Single and combined replacements in a nanobody directed at a Polarella glacialis ACB domain

The site on the ACB domain-containing protein from Polarella glacialis posed a problem of mixed chemistry. Its largely helical surface set leucine, phenylalanine and alanine side chains among acidic, basic and amide groups, so a binder had to cover nonpolar patches without stranding their polar neighbors. Nothing was tested at the bench: all structures and binding effects described here were computed.

Target sequence: MAGLEERYQKAVAFVGAWDAGKTMPNDRKLLCYGFFKQAAVGDVDSDQPYAVQFEKRSKWDAWNAVKGMSKEDAMKNYIEELEKQIKDFDPQNSGF

Starting nanobody: QVQLVESGGGLVQAGGSLRLSCGASGTLANAFALGWYRQASGKQRELVASIIGPNVLNYADSVKGRFTISRDNAKNTVYLQMNSLKPEDTAVYYCKARFYEGGIFTEYWGQGTQVTVSS

Folding the sequences together gives this model.
Amino acid sequence: MAGLEERYQKAVAFVGAWDAGKTMPNDRKLLCYGFFKQAAVGDVDSDQPYAVQFEKRSKWDAWNAVKGMSKEDAMKNYIEELEKQIKDFDPQNSGF
Amino acid sequence: QVQLVESGGGLVQAGGSLRLSCGASGTLANAFALGWYRQASGKQRELVASIIGPNVLNYADSVKGRFTISRDNAKNTVYLQMNSLKPEDTAVYYCKARFYEGGIFTEYWGQGTQVTVSS
Repeated sequence: MAGLEERYQKAVAFVGAWDAGKTMPNDRKLLCYGFFKQAAVGDVDSDQPYAVQFEKRSKWDAWNAVKGMSKEDAMKNYIEELEKQIKDFDPQNSGF
Repeated sequence: QVQLVESGGGLVQAGGSLRLSCGASGTLANAFALGWYRQASGKQRELVASIIGPNVLNYADSVKGRFTISRDNAKNTVYLQMNSLKPEDTAVYYCKARFYEGGIFTEYWGQGTQVTVSS
């Protein structure tokens, strides 16, 4: 737990400063977003936004897709997805 | 447009096993999420198991250790292996695929397959 949470916080900070992450496919960004919200908040508890609210709805749908996942698993999956994204989209980056 | 068709449901004794299949009319390789849901009579539909992205597995607490979700991309098929079945697993089981395309999520559902577990 302590080591996992420390690594997770490094991963979150990395994403915030990561220029290559800004231009990668949105579906990959939404995977990390879903894991992030599940780790930070737990299960989504709001209503699905209307379809015309594209960004809000996409974020909600990504979070809803991981409903039921534990905080610990969400942190682990966030880290693992980020590692794959670095390998796929910025392989020269040494990571976090 | 993707069509999903479930198969493999039926009647089984408690403690038994079933394998559900969900065949898709198109590729599932790019799906954002694939999942199995179930709805018992008079209950709300609930998540059973899902594959998020290419390989992240998520299970409802009630089925962990007994059910396994998997997929075969070559066959465009998602599976649910159900072991150690209990009467409370009795429900209609639905396959769902969720795609992210054109800035929006689109989801597709199968028609469902009945699983009945007798004591």

Residues were numbered sequentially along each chain, without an antibody numbering scheme. Every replacement was made in the nanobody, and each candidate was built on and compared with the current lead, initially the starting design.

Candidate 1. R98E, in CDR3, reduced predicted binding. The arginine had donated a hydrogen bond to the backbone of target D61, whereas the glutamate variant could not be placed reliably on the target. Glutamate cannot act as that donor, and its negative charge may have been unwelcome beside an aspartate. The starting design remained the current lead.

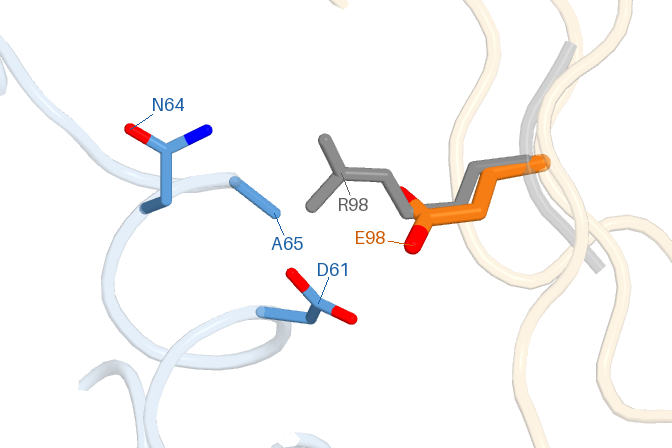
R98E is shown near target D61, N64 and A65, with the variant laid onto the earlier pose, the old side chain gray, the new one orange and target residues blue. Only one of the repeated predictions is pictured each time, with dashes for its possible hydrogen bonds; the description keeps to bonds found in a majority of the models.

Candidate 2. V56I, in CDR2, was expected to hurt binding and was not kept. The valine had rested against target F35 and N77, but with isoleucine the binding arrangement became uncertain. Both side chains are nonpolar and branched, which suggested that this spot had little room for an extra carbon.

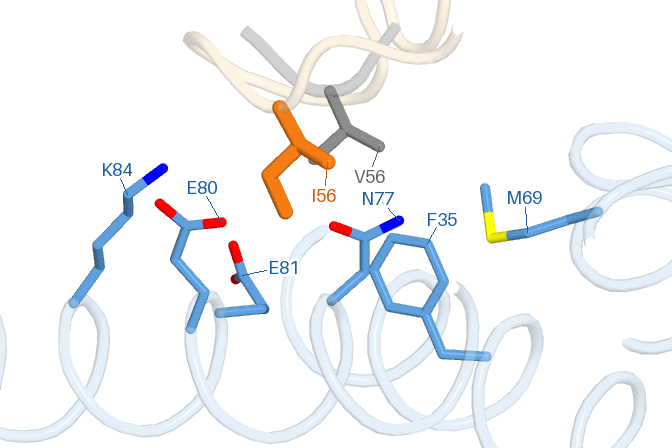
V56I is shown with target F35, M69, N77, E80, E81 and K84.

Candidate 3. With G53I and N58S in CDR2 and I104V in CDR3, predicted affinity decreased. In the nanobody, G53 had grazed target L31, N58 had hydrogen-bonded to the backbone of target K67 and lain against M69, and I104 had met target F54. No dependable complex emerged. Added bulk at 53 or shorter reach at 58 or 104 could each have contributed, and all were discarded.

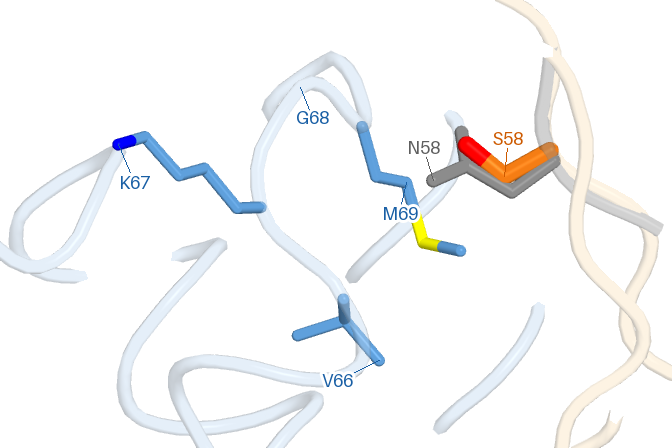
N58S is shown near target V66, K67, G68 and M69, with the variant laid onto the earlier pose.

Candidate 4. Y100Q, in CDR3, was predicted to diminish binding. The tyrosine had spread across target N26, D27 and L30, while the glutamine variant had no well-defined position. A flexible amide probably made a poor substitute for the broad face of a ring, and the current lead stood.

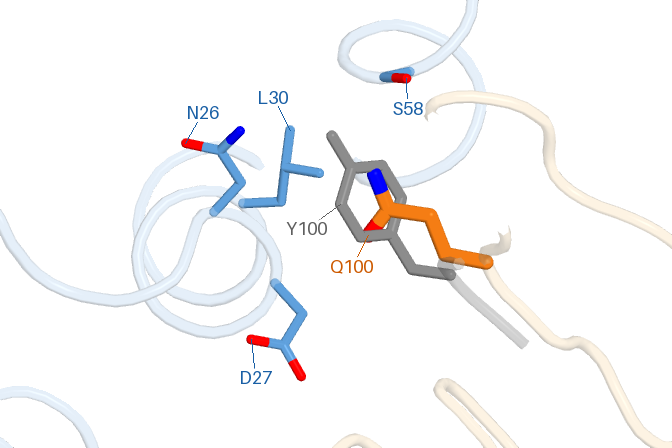
Y100Q is shown with target N26, D27, L30 and S58.

Candidate 5. Predicted binding was improved by R98L, Y100F and G103N, all in CDR3. Nanobody L98 gave up the arginine's hydrogen bond and only brushed target D61 and A65. F100 covered target N26, D27 and L30 as tyrosine had, so that packing did not require the hydroxyl. At 103, a backbone hydrogen bond to target S58 gave way to a hydrogen bond from the asparagine to target N26. This new polar pairing may have helped, although no single replacement could be credited. The candidate became the current lead.

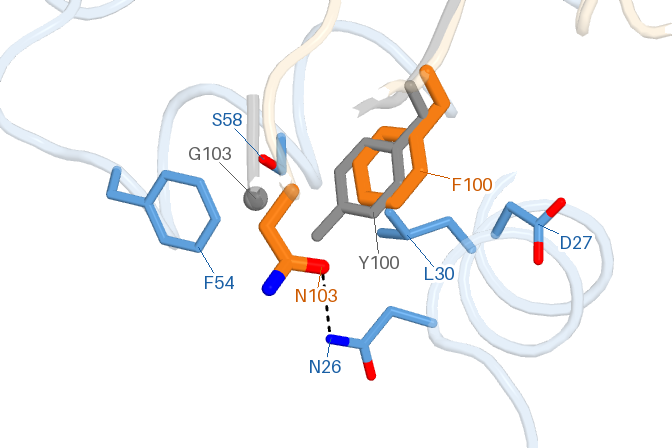
Y100F and G103N are shown with target N26, D27, L30, F54 and S58.

Candidate 6. F32M in CDR1, with I104Y and F105R in CDR3, sharply reduced predicted binding. Nanobody F32 had covered target L30, L31, A62 and A65, I104 had touched target F54, and F105 had lain over target L30, S58, D61 and A62. The variant lacked a credible binding mode and was dropped. Removing both phenyl rings while bringing a charge to a partly nonpolar patch was a plausible cause, but the effects were not separated.

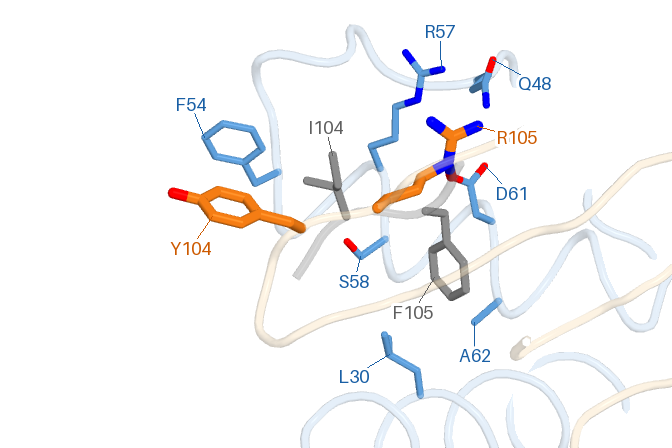
F105R and I104Y are shown with target L30, Q48, F54, R57, S58, D61 and A62.

Candidate 7. S50G in CDR2, with K96L and F105L in CDR3, was expected to hurt binding. Nanobody S50 and K96 had made only glancing contact with target A65 and N64, respectively, whereas F105 had packed broadly around target S58 and A62. The new complex was too uncertain to show which change mattered, and the current lead was retained.

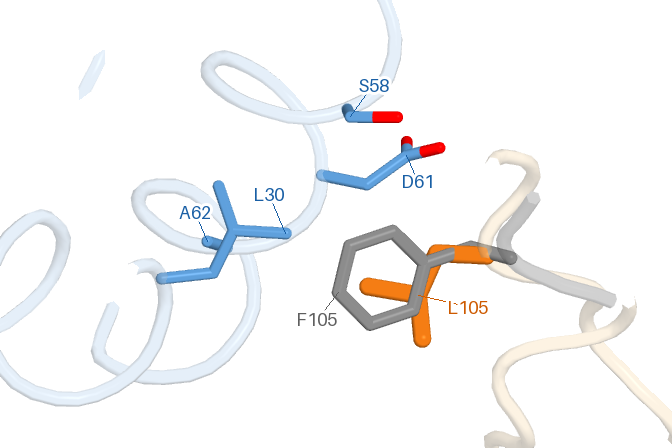
F105L is shown near target L30, S58, D61 and A62, with the variant laid onto the earlier pose.

Candidate 8. Predicted affinity decreased steeply with K96T, at the base of CDR3. The lysine had scarcely reached target N64, yet the threonine variant could not be positioned with confidence. So faint a contact did not explain the loss; the lysine may instead have supported the loop's shape. It was left in place.

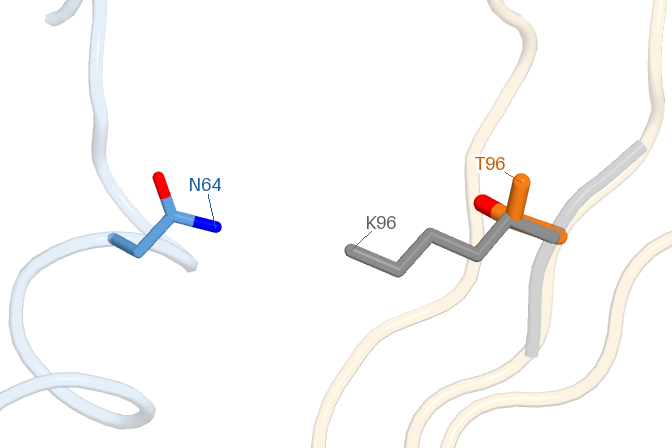
K96T is shown near target N64, with the variant laid onto the earlier pose.

Candidate 9. I52L, in CDR2, was predicted to diminish binding greatly and was not adopted. The isoleucine had packed against target V66, and the leucine variant yielded no trustworthy arrangement. Because the residues are isomers, shape was the likely issue: leucine branches one carbon farther from the backbone.

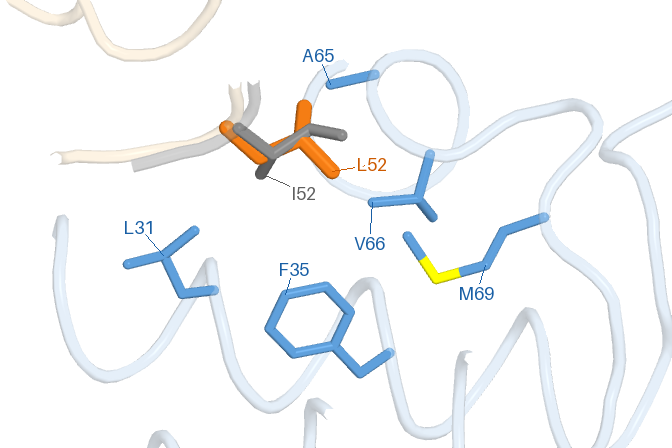
I52L is shown with target L31, F35, A65, V66 and M69.

Candidate 10. F105M, in CDR3, was predicted to boost binding substantially. Methionine kept the phenylalanine's contacts with target S58 and D61 but lost those with L30 and A62. Elsewhere, nanobody framework residue L47 gained packing on target K67, and nanobody S50 formed a hydrogen bond to the backbone of target A65. That alanine also came against nanobody I52 and lost contact with nanobody F32. The slimmer, flexible side chain apparently let the nanobody settle differently, engaging more of its CDR2 side. This became the current lead.

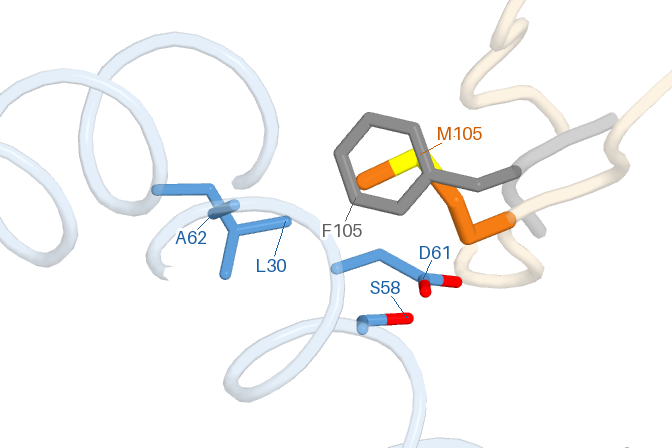
F105M is shown with target L30, S58, D61 and A62.

Candidate 11. With L98Y and F100H in CDR3, predicted binding was strongly reduced. Nanobody Y98 retained the leucine's packing on target D61 and added a hydrogen bond to it. F100 had by then covered target N26, D27, L30 and S58, but H100 packed only on L30 and hydrogen-bonded to S58. Nanobody L47 also parted from target K67. The new hydrogen bonds seemingly did not repay the lost packing, and neither replacement was kept.

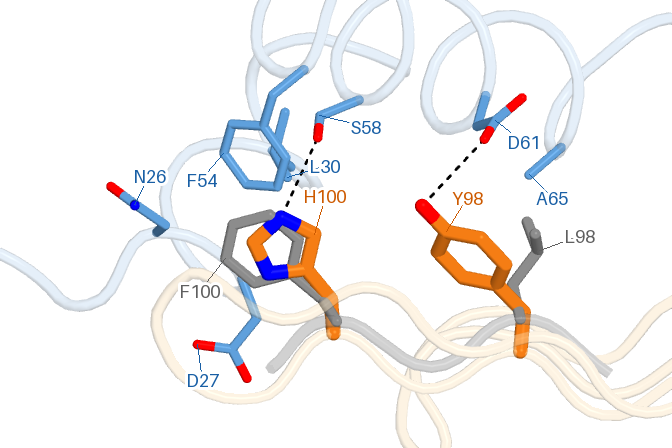
F100H and L98Y are shown with target N26, D27, L30, F54, S58, D61 and A65.

Candidate 12. S50I, in CDR2, caused a large decrease in predicted affinity. Isoleucine packed against target A65 but could not reproduce the serine's hydrogen bond to its backbone. Nanobody N58 picked up a bond to that backbone, while nanobody L47 lost target K67. The bulkier side chain may have pushed this edge of the interface out of place. Serine was retained.

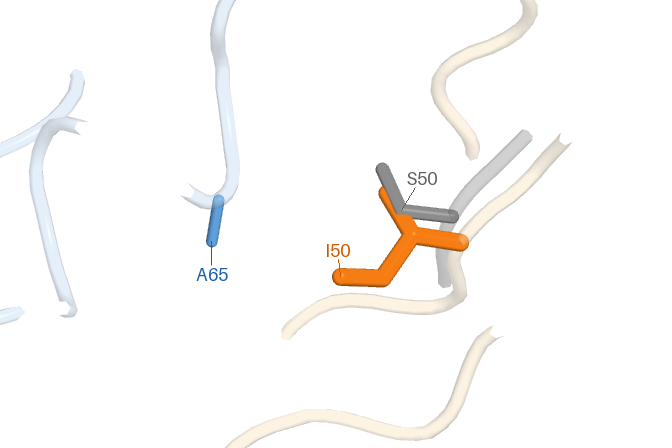
S50I is shown with target A65.

Candidate 13. V56I and N58D in CDR2, with L98Q in CDR3, were expected to hurt binding badly. Nanobody V56 had contacted target F35 and N77, and L98 had rested on target D61. Nanobody N58 had packed on target M69 and hydrogen-bonded to the backbone at K67 and M69, a role that aspartate, lacking a side-chain donor, might fill poorly. No convincing complex was obtained, and V56I had already been unfavorable alone, so the other replacements could not be judged individually. The current lead was unchanged.

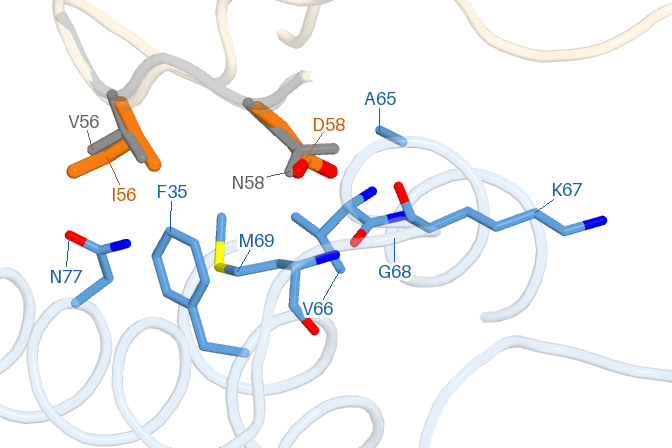
N58D and V56I are shown near target F35, A65, V66, K67, G68, M69 and N77, with the variant laid onto the earlier pose.

Candidate 14. Predicted affinity increased with F100Y and E101R in CDR3. The restored tyrosine covered target N26, D27 and L30, though no longer S58, and nanobody F32 gained contact with target D27. Neither glutamate nor arginine at 101 touched the target consistently. Charge reversal might have suited the acidic groups of this region, but the contacts did not establish a cause. Both replacements were carried into the new current lead.

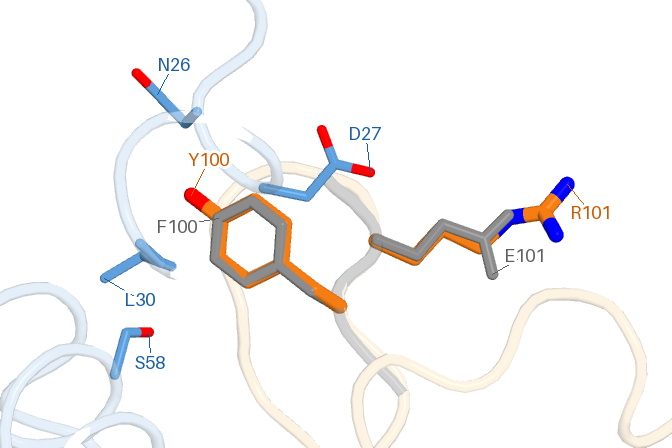
F100Y and E101R are shown with target N26, D27, L30 and S58.

Candidate 15. S50E in CDR2 and Y100R in CDR3 were predicted to diminish binding severely. They removed the serine that bonded to the backbone of target A65 and the ring that covered target N26, D27 and L30, leaving the nanobody's placement unresolved. Either charged side chain could have fitted poorly, and the pair was set aside.

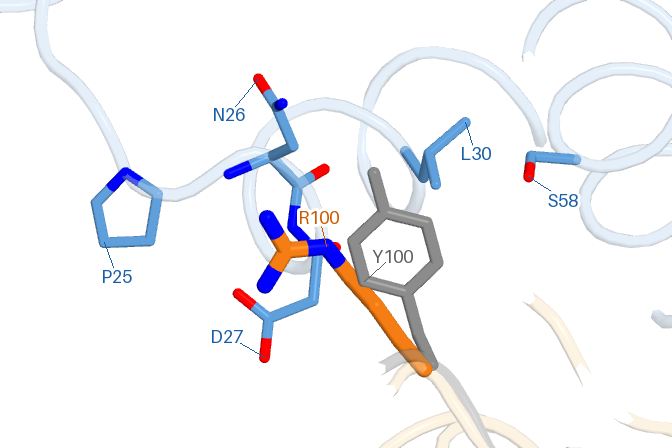
Y100R is shown near target P25, N26, D27, L30 and S58, with the variant laid onto the earlier pose.

Candidate 16. I52V in CDR2 and I104Y in CDR3 left predicted binding essentially unchanged. Valine preserved the isoleucine's packing on target A65 and V66, consistent with a preference for branching next to the backbone. Nanobody Y104 still met target F54, although nanobody N103 lost its hydrogen bond to target N26. The pair appeared tolerated but did not displace the current lead.

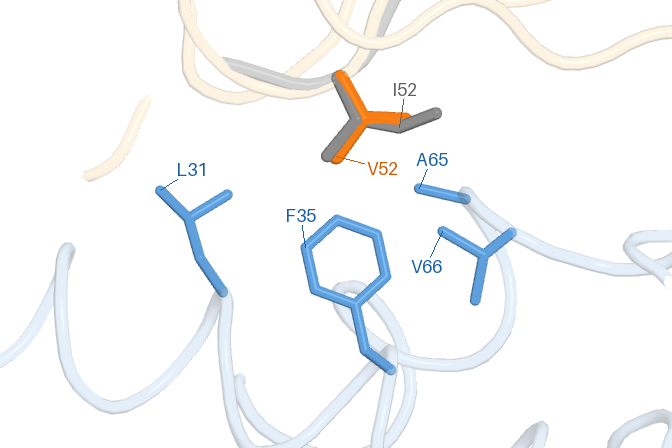
I52V is shown with target L31, F35, A65 and V66.

Candidate 17. E107N, in CDR3, reduced predicted binding and was not retained. The glutamate had formed a salt bridge with target R57 and a hydrogen bond with target Q48, while lying near the like charge of target D61. Asparagine removed that repulsion and hydrogen-bonded to D61, but gave up both favorable interactions, which were probably worth more.

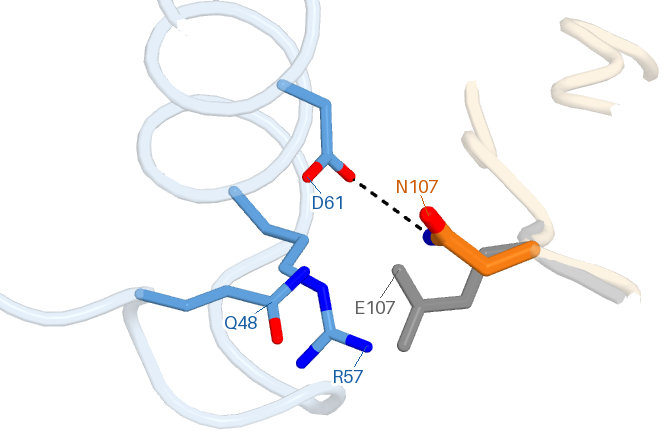
E107N is shown with target Q48, R57 and D61.

Candidate 14 was the best design overall, with a confidently modelled interface and much better predicted binding than the start. It differed from the starting nanobody by R98L, E101R, G103N and F105M, all in CDR3.

Final nanobody: QVQLVESGGGLVQAGGSLRLSCGASGTLANAFALGWYRQASGKQRELVASIIGPNVLNYADSVKGRFTISRDNAKNTVYLQMNSLKPEDTAVYYCKALFYRGNIMTEYWGQGTQVTVSS

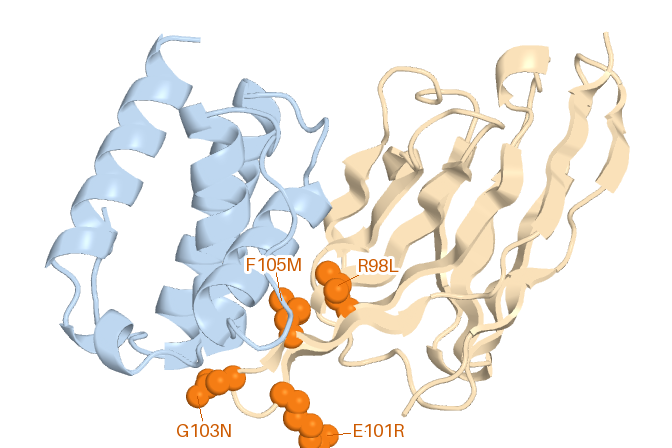
The whole final complex is shown with the target pale blue, the nanobody pale orange and the side chains that differ from the start as orange spheres.

The predictions favored aromatic cover around target D27 and L30, supplied by nanobody F32 and by tyrosine or phenylalanine at 100. They favored flexible methionine at nanobody 105 against target S58 and D61, the largest gain traced to a single replacement. Shape appeared important in CDR2, with valine at 56 against target F35 and N77, and isoleucine or valine at 52 against target A65 and V66. Nanobody L47, L98 and I104 completed the packing on target K67, D61 and F54, respectively.

The favored polar groups were a small hydroxyl at nanobody 50 for the backbone of target A65, an amide at 58 for the backbone of target K67, and an acid at 107 for target R57 and Q48. Nanobody N55 and N103 also bonded to target K84 and N26, though their individual worth was not isolated. The predictions argued against extra bulk at nanobody 50 or 56, leucine at 52, glutamate at 98, threonine in place of K96, and trading the ring's packing at 100 for a more polar side chain.